The site on this HTH domain-containing protein from Fulvivirga posed a mixed chemical problem. Its helices, strands and loops set greasy phenylalanine, leucine and methionine side chains among charged arginines and glutamates, so a binder had to cover nonpolar surface without stranding polar groups away from water. All structures and binding outcomes here were computed, and none was measured.

Target sequence: MTNDEKRNLYLRLDRMIRMKYKGGASALANRLGVSRSTFFRCIEEMKSMGAPIYYNELSQRYCYEEEGSFAFGFIRDITLERRD

Starting nanobody: QVQLVESGGGLVQAGGSLRLSCAASGITLSDYNVGWYRQAPGKERELVAGINSKVPLTYYADSVKGRFTISRDNAKNTVYLQMNSLKPEDTAVYYCAAISTGPPYELYWGQGTQVTVSS

Predicted structure:
């Protein structure tokens, strides 16, 4: 997988989380067009870059523990909302 | 004291190029994620490009992909934005931001540098 493809994968998964897409690993991996193992690797990589990702068993979706977004790392919405 | 100083802005004709610099003091910039943001008159500040501190991950907004390149020179404690094939819609004040990778959550902004692209 190229660095560009990996970058696009992070952005797509971030959008799915923020848009509250339902589904476990197999469902989201299928929507992303990747294997289940690639999906989990993506999750772990985003977590290592600060994304507070968890799976919510009750709502059956991947969530962020804090509101924010991922582009080149995770940034919380509250941090960006502060004025200089 | 932490300070980010942008430079390299100016007036350029459409199709031209500029290289912006973000030089840091008071922090080691290689420990921070760095983003370039821009704000045109009457618009919200938007993320243009970003570079991760830990892994070779960069981000570009769709409007600048293929035209802009972010890079980092740790020896100079500086991050660059090479802007090619400039368009009038790229006209804005450009800001660099240093963003911590975790707690304690820090965000430092530069003062900004004006980029004006004439048609």
């Amino acid at each position: 997988m190229t660095n560009d493809e990996k970058r696009n994968l992070y952005l797509r998964l971030d959008r799915m989380i923020r848009m509250k897409y339902k589904g476990g690993a197999s469902a989201l991996a299928n929507r992303l067009g990747v294997s289940r193992s690639t999906f989990f690797r993506c999750i772990e990589e985003m977590k290592s870059m600060g994304a507070p990702i968890y799976y919510n068993e009750l709502s059956q979706r991947y969530c962020y523990e804090e509101e924010g977004s991922f582009a080149f790392g995770f940034i919380r919405d509250i941090t960006l909302e502060r004025r200089d | 004291q932490v300070q980010l100083v942008e430079s390299g802005g100016g007036l350029v004709q459409a199709g031209g190029s500029l290289r912006l610099s973000c030089a840091a003091s008071g922090i080691t910039l290689s420990d921070y994620n760095v983003g370039w943001y821009r704000q045109a008159p009457g618009k919200e500040r938007e993320l243009v490009a970003g570079i991760n501190s830990k892994v070779p991950l960069t981000y570009y907004a769709d409007s600048v992909k293929g035209r802009f390149t972010i890079s980092r020179d740790n020896a100079k404690n500086t991050v660059y934005l090479q802007m090619n094939s400039l368009k009038p819609e790229d006209t804005a004040v450009y800001y660099c931001a240093a963003i911590s990778t975790g707690p304690p959550y820090e965000l430092y902004w530069g003062q900004g540098t004006q980029v004006t692209v004439s048609s």

Numbering runs sequentially along each chain, without an antibody scheme. Each candidate was compared with its parent, the best design up to that point, and its edits were carried forward only if it was predicted to be better.

## Candidate 1: Val55

Adding V55A to the binder was predicted to make binding weaker. In CDR2, both valine and alanine only grazed the target's Met49. The smaller side chain probably offered less nonpolar surface to the methionine, and the parent stayed.

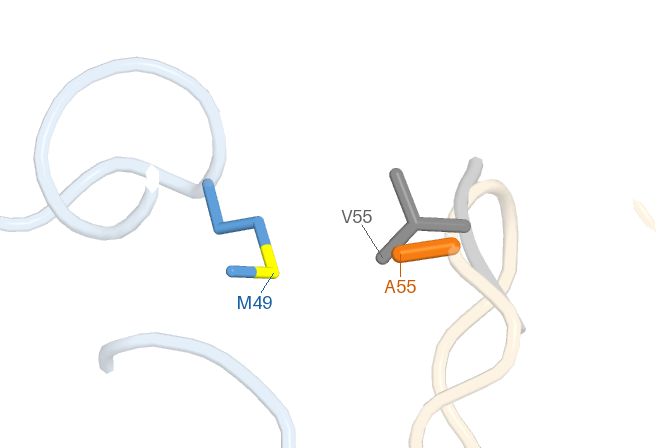
V55A beside Met49, with the old side chain gray, the new one orange and target residues blue, as in all the close-ups. Only one of the repeated predictions is pictured each time, with dashes for its possible hydrogen bonds; the text follows the consensus of the predictions, so the two can differ.

## Candidate 2: Asn33

N33T was predicted to destabilize the complex severely. Asn33 in CDR1 had rested against the target's Phe72, whereas the threonine variant could not be placed reliably on the target. Threonine branches close to the backbone and may have fitted poorly beside the ring.

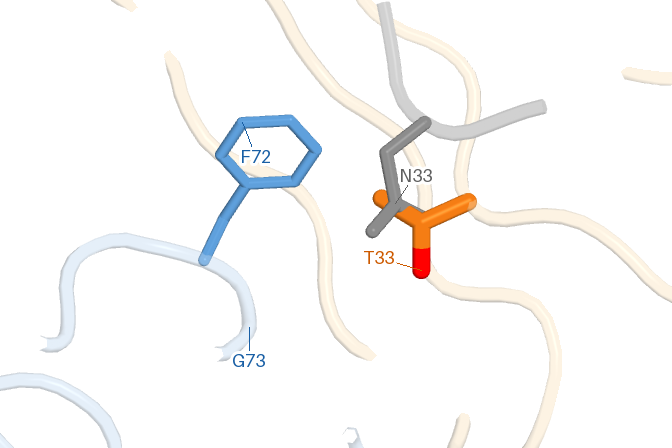
N33T near the target's Phe72 and Gly73.

## Candidate 3: Thr58

Predicted binding after T58W was weaker. This CDR2 position went from brushing the target's Arg7 to lying against it. Tryptophan often pairs well with arginine, so the added contact did not explain the loss.

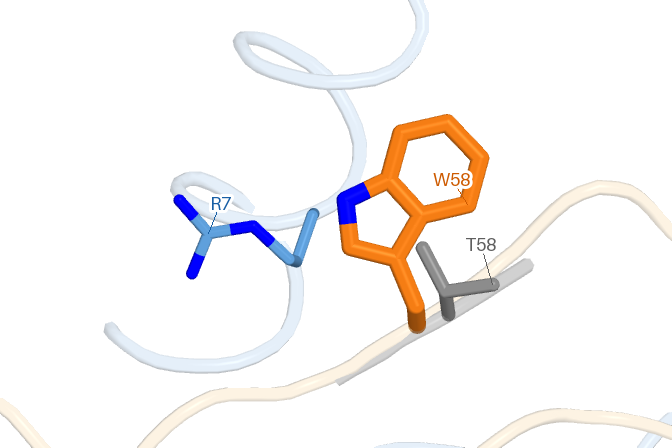
T58W beside the target's Arg7.

## Candidate 4: Glu106

Adding E106V was expected to make binding tighter. Glu106 in CDR3 had no consistent partner, and valine made only a glancing contact with the target's Thr79. That seemed too little to explain the gain, so removing the charge or favoring an extended backbone may have mattered. This candidate became the parent.

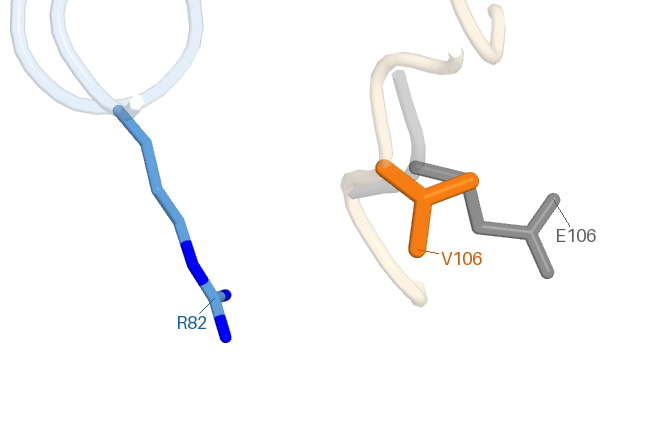
E106V with the target's Arg82.

## Candidate 5: Leu57

L57F greatly destabilized the modelled complex. Leu57 in CDR2 had nestled among the target's Arg7, Tyr10, Met49, Phe70 and Phe72. Phenylalanine kept four of those partners but lost Phe70, suggesting that a flat, rigid ring fitted this hollow less well than leucine.

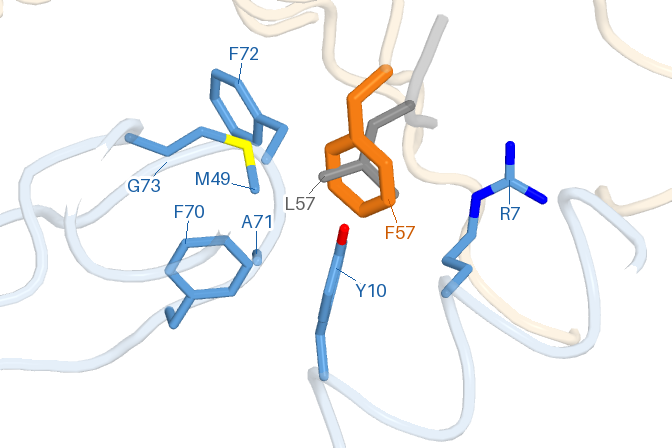
L57F among the target's Arg7, Tyr10, Met49, Phe70 and Phe72.

## Candidate 6: Thr58, Ile99 and Leu107

Computed binding after T58D, I99V and L107Q together was far weaker, with no dependable docking arrangement. In the parent, Thr58 had skimmed the target's Arg7, while in CDR3 Ile99 had met Phe72 and Ile75, and Leu107 had met Thr79 and Leu80. Shortening one hydrophobic side chain and making another polar could have eroded that packing, but no edit could be singled out.

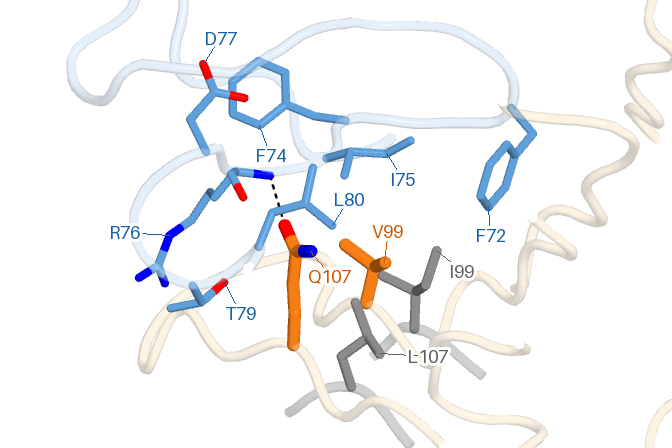
L107Q and I99V near the target's Phe72, Ile75, Thr79 and Leu80.

## Candidate 7: Gly50

Adding G50Y was predicted to make binding much weaker. The binder's Gly50 in CDR2 had lightly touched the target's Phe72, and the variant found no convincing position on the target. Tyrosine probably took up space that the target's ring needed.

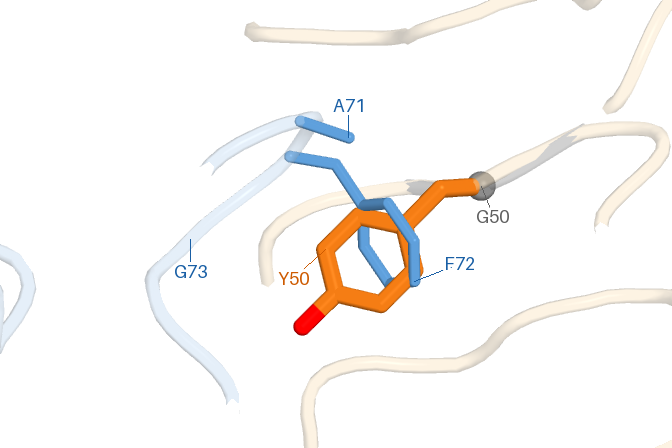
G50Y laid onto the parent's pose, near the target's Ala71, Phe72 and Gly73.

## Candidate 8: Val55

V55F was predicted to stabilize the complex. Where valine had just reached the target's Met49, phenylalanine settled against both Ser48 and Met49. Aromatic rings pair well with methionine, and together with the alanine result this suggested that position 55 rewarded more nonpolar surface. The edit joined E106V in the parent.

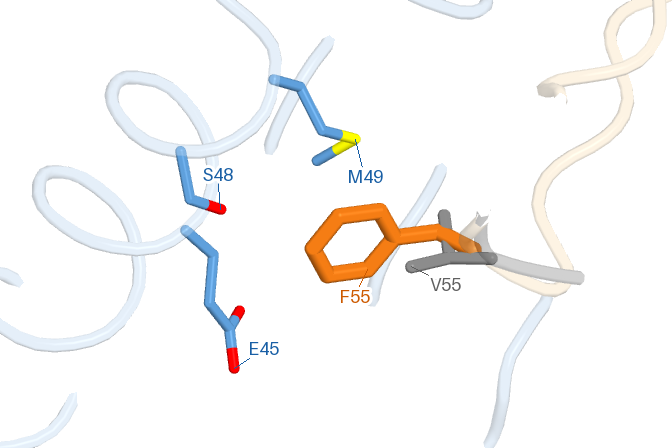
V55F beside the target's Glu45, Ser48 and Met49.

## Candidate 9: Asn33

Predicted binding after N33G was far weaker. Glycine removed the side chain that had met the target's Phe72, and no trustworthy complex emerged. With threonine also unfavorable, asparagine's particular shape or hydrogen bonding seemed to matter.

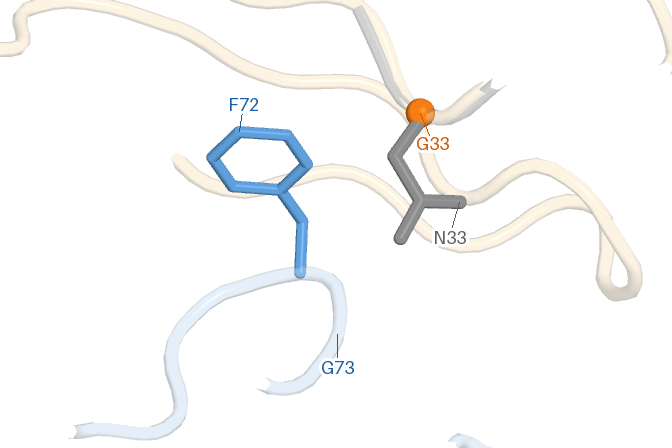
N33G laid onto the parent's pose, near the target's Phe72 and Gly73.

## Candidate 10: Pro56, Ile99 and Tyr105

Adding P56S, I99G and Y105K was expected to weaken binding greatly, and the variant's placement was uncertain. Pro56 in CDR2 had grazed the target's Asn3, Ile99 had met Phe72 and Ile75, and Tyr105 in CDR3 had leaned on Arg76. Looser loops, lost packing or a lysine facing arginine could each have contributed.

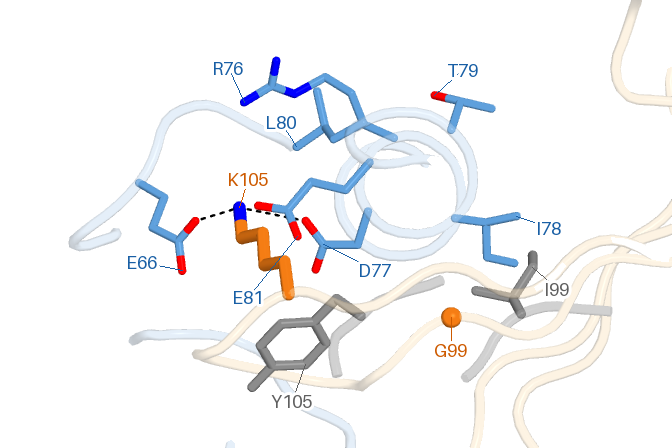
Y105K and I99G with target residues including Glu66, Arg76 and Leu80.

## Candidate 11: Leu107

L107Y strongly destabilized the predicted complex. Tyrosine kept leucine's contacts with the target's Thr79 and Leu80, but the binder's Ile99 lost the target's Ile75. In this parent, the larger ring may have nudged CDR3 out of place.

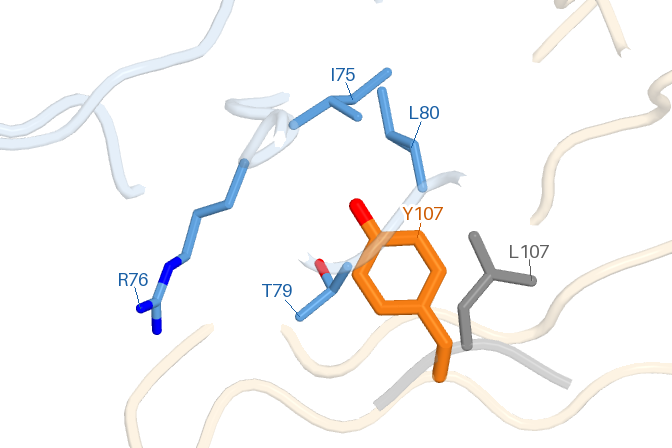
L107Y near the target's Ile75, Arg76, Thr79 and Leu80.

## Candidate 12: Pro56, Pro104 and Tyr105

Modelled binding after P56N, P104Y and Y105L was far weaker, and the variant did not dock convincingly. The edits replaced the proline near the target's Asn3, a CDR3 proline with no regular partner, and the ring against Arg76. Altered loop shape and lost aromatic contact were both plausible causes.

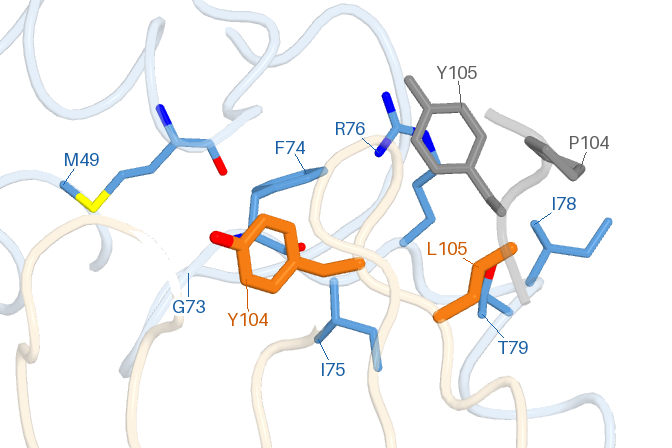
P104Y and Y105L laid onto the parent's pose, with target residues including Met49, Phe74 and Arg76.

## Candidate 13: Tyr59, Thr101 and Leu107

Adding Y59N, T101N and L107Y was predicted to make binding tighter. In CDR2, Tyr59 had covered the target's Leu11, Ala71 and Phe72. Asn59 kept only Ala71 but hydrogen-bonded to its backbone, a job that suits a small amide. In CDR3, Asn101 reached the target's Met49 where threonine had lacked a steady partner, and Tyr107 held Thr79 but gave up Leu80.

Elsewhere, the binder's Asn52 gained Met49, Phe55 gained Glu45, and Tyr105 formed a hydrogen bond to the backbone of the target's Gly50. The interface appeared to have resettled, which might explain why Tyr107 was tolerated here despite its result alone. The credit belonged to the set, and all three edits entered the parent.

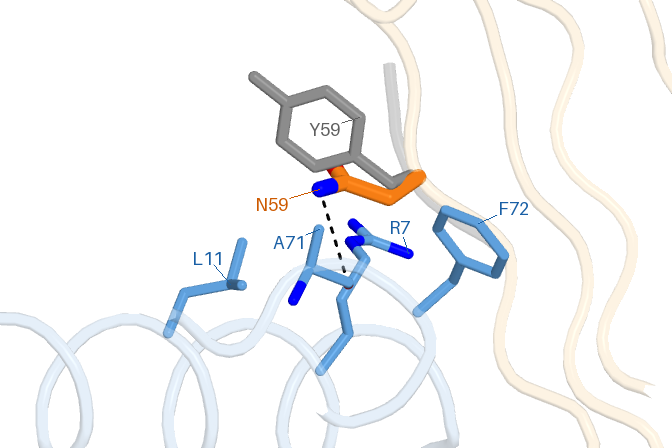
Y59N near the target's Arg7, Leu11, Ala71 and Phe72.

## Candidate 14: Asn33, Pro103 and Pro104

N33G, P103K and P104Y together were predicted to destabilize the complex severely, leaving no reliable pose. Asn33 had touched the target's Phe72, while neither CDR3 proline had a lasting contact. N33G had been damaging by itself in an earlier parent, so this said little about the prolines.

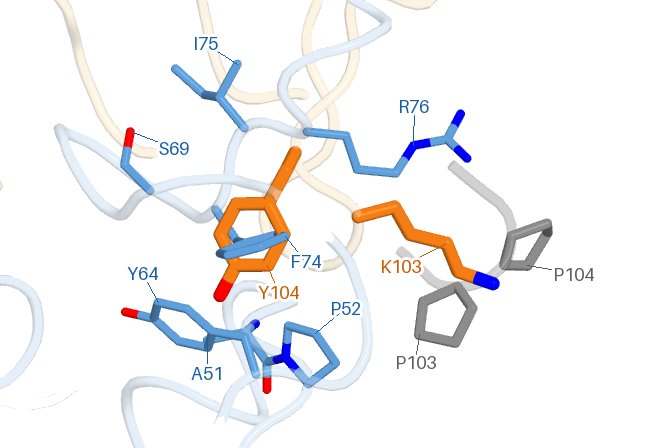
P104Y and P103K laid onto the parent's pose, with target residues including Pro52, Phe74 and Arg76.

## Candidate 15: Val34

Computed binding after V34Y was much weaker. Both side chains at this CDR1 position only skimmed the target's Phe72, but contacts shifted elsewhere. The binder's Tyr37 traded Leu80 for Ile78, Arg45 also met Ile78, and Tyr107 hydrogen-bonded to the Arg76 backbone. Meanwhile, Asn52 lost the target's Met49 and Phe55 lost Glu45. Position 34 usually points into the nanobody core, so the added bulk may have distorted the binding face.

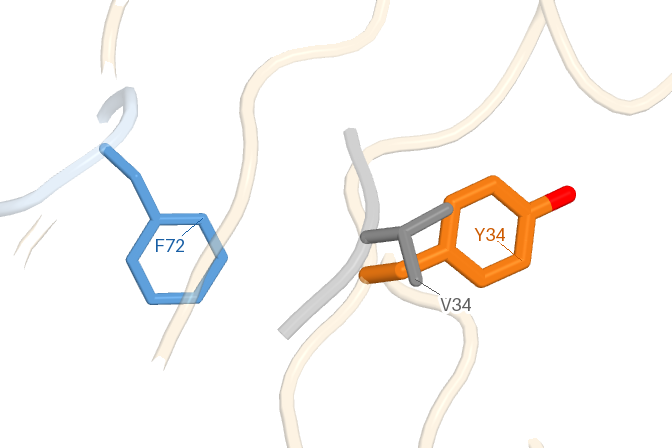
V34Y near the target's Phe72.

## Candidate 16: Asn33

Adding N33G alone to the current parent was predicted to make binding far weaker. The side chain against the target's Phe72 was gone, and again the binder could not be positioned with confidence. The remodelled interface apparently still depended on Asn33.

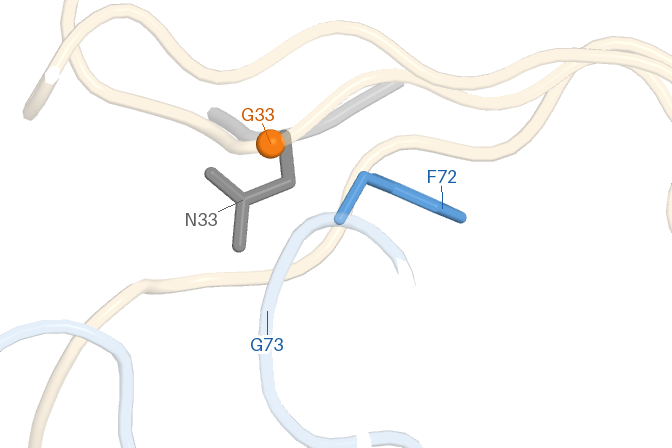
N33G near the target's Phe72 and Gly73.

## Candidate 17: Pro104

P104Y greatly destabilized the modelled complex. Neither residue touched the target consistently, yet the neighboring Tyr105 lost both its contact with the target's Phe74 and its hydrogen bond to the Gly50 backbone. The binder's Asn52 also lost Met49. Proline probably served by holding CDR3 in shape.

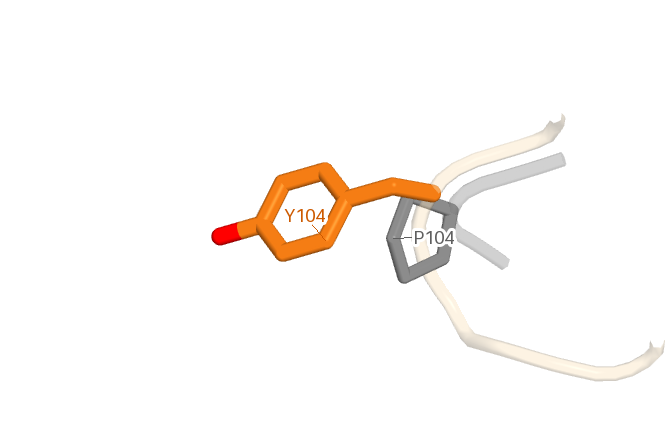
P104Y, with no target residue close enough to be drawn.

## The resulting design

The best design overall was candidate 13, carrying V55F, Y59N, T101N, E106V and L107Y. It was predicted to bind far better than the starting nanobody, although confidence in its interface was only moderate.

Final sequence: QVQLVESGGGLVQAGGSLRLSCAASGITLSDYNVGWYRQAPGKERELVAGINSKFPLTNYADSVKGRFTISRDNAKNTVYLQMNSLKPEDTAVYYCAAISNGPPYVYYWGQGTQVTVSS

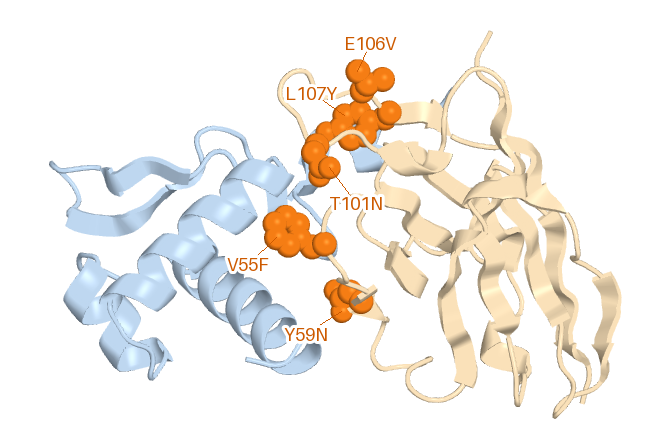
The whole final complex, with the target pale blue, the binder pale orange and side chains that differ from the start as orange spheres.

The predictions favored a binder built around the target's Phe72 and Met49. Phe72 was surrounded by the binder's Asn33, Leu57 and framework Leu47, while Asn52 hydrogen-bonded to its backbone. Here the preference was for asparagine at 33, leucine at 57 and the open space left by glycine at 50. Beside Met49, an aromatic side chain at 55 did best.

Further along the target, the binder's Ile99 met Ile75, Tyr105 met Phe74 and Arg76, Tyr107 met Thr79, and framework Tyr37 met Leu80. These hydrophobic and aromatic contacts looked worth preserving, along with the hydrogen bonds from Asn59 and Tyr105 to the target's backbone. Valine was preferred over glutamate at 106, while Asn59, Asn101 and Tyr107 were supported only as a group.

The predictions argued against bulky rings at binder positions 34, 50, 57 and 58, against shrinking 55 or replacing Asn33, and against swapping Pro104 for tyrosine, even though that proline made no steady contact of its own.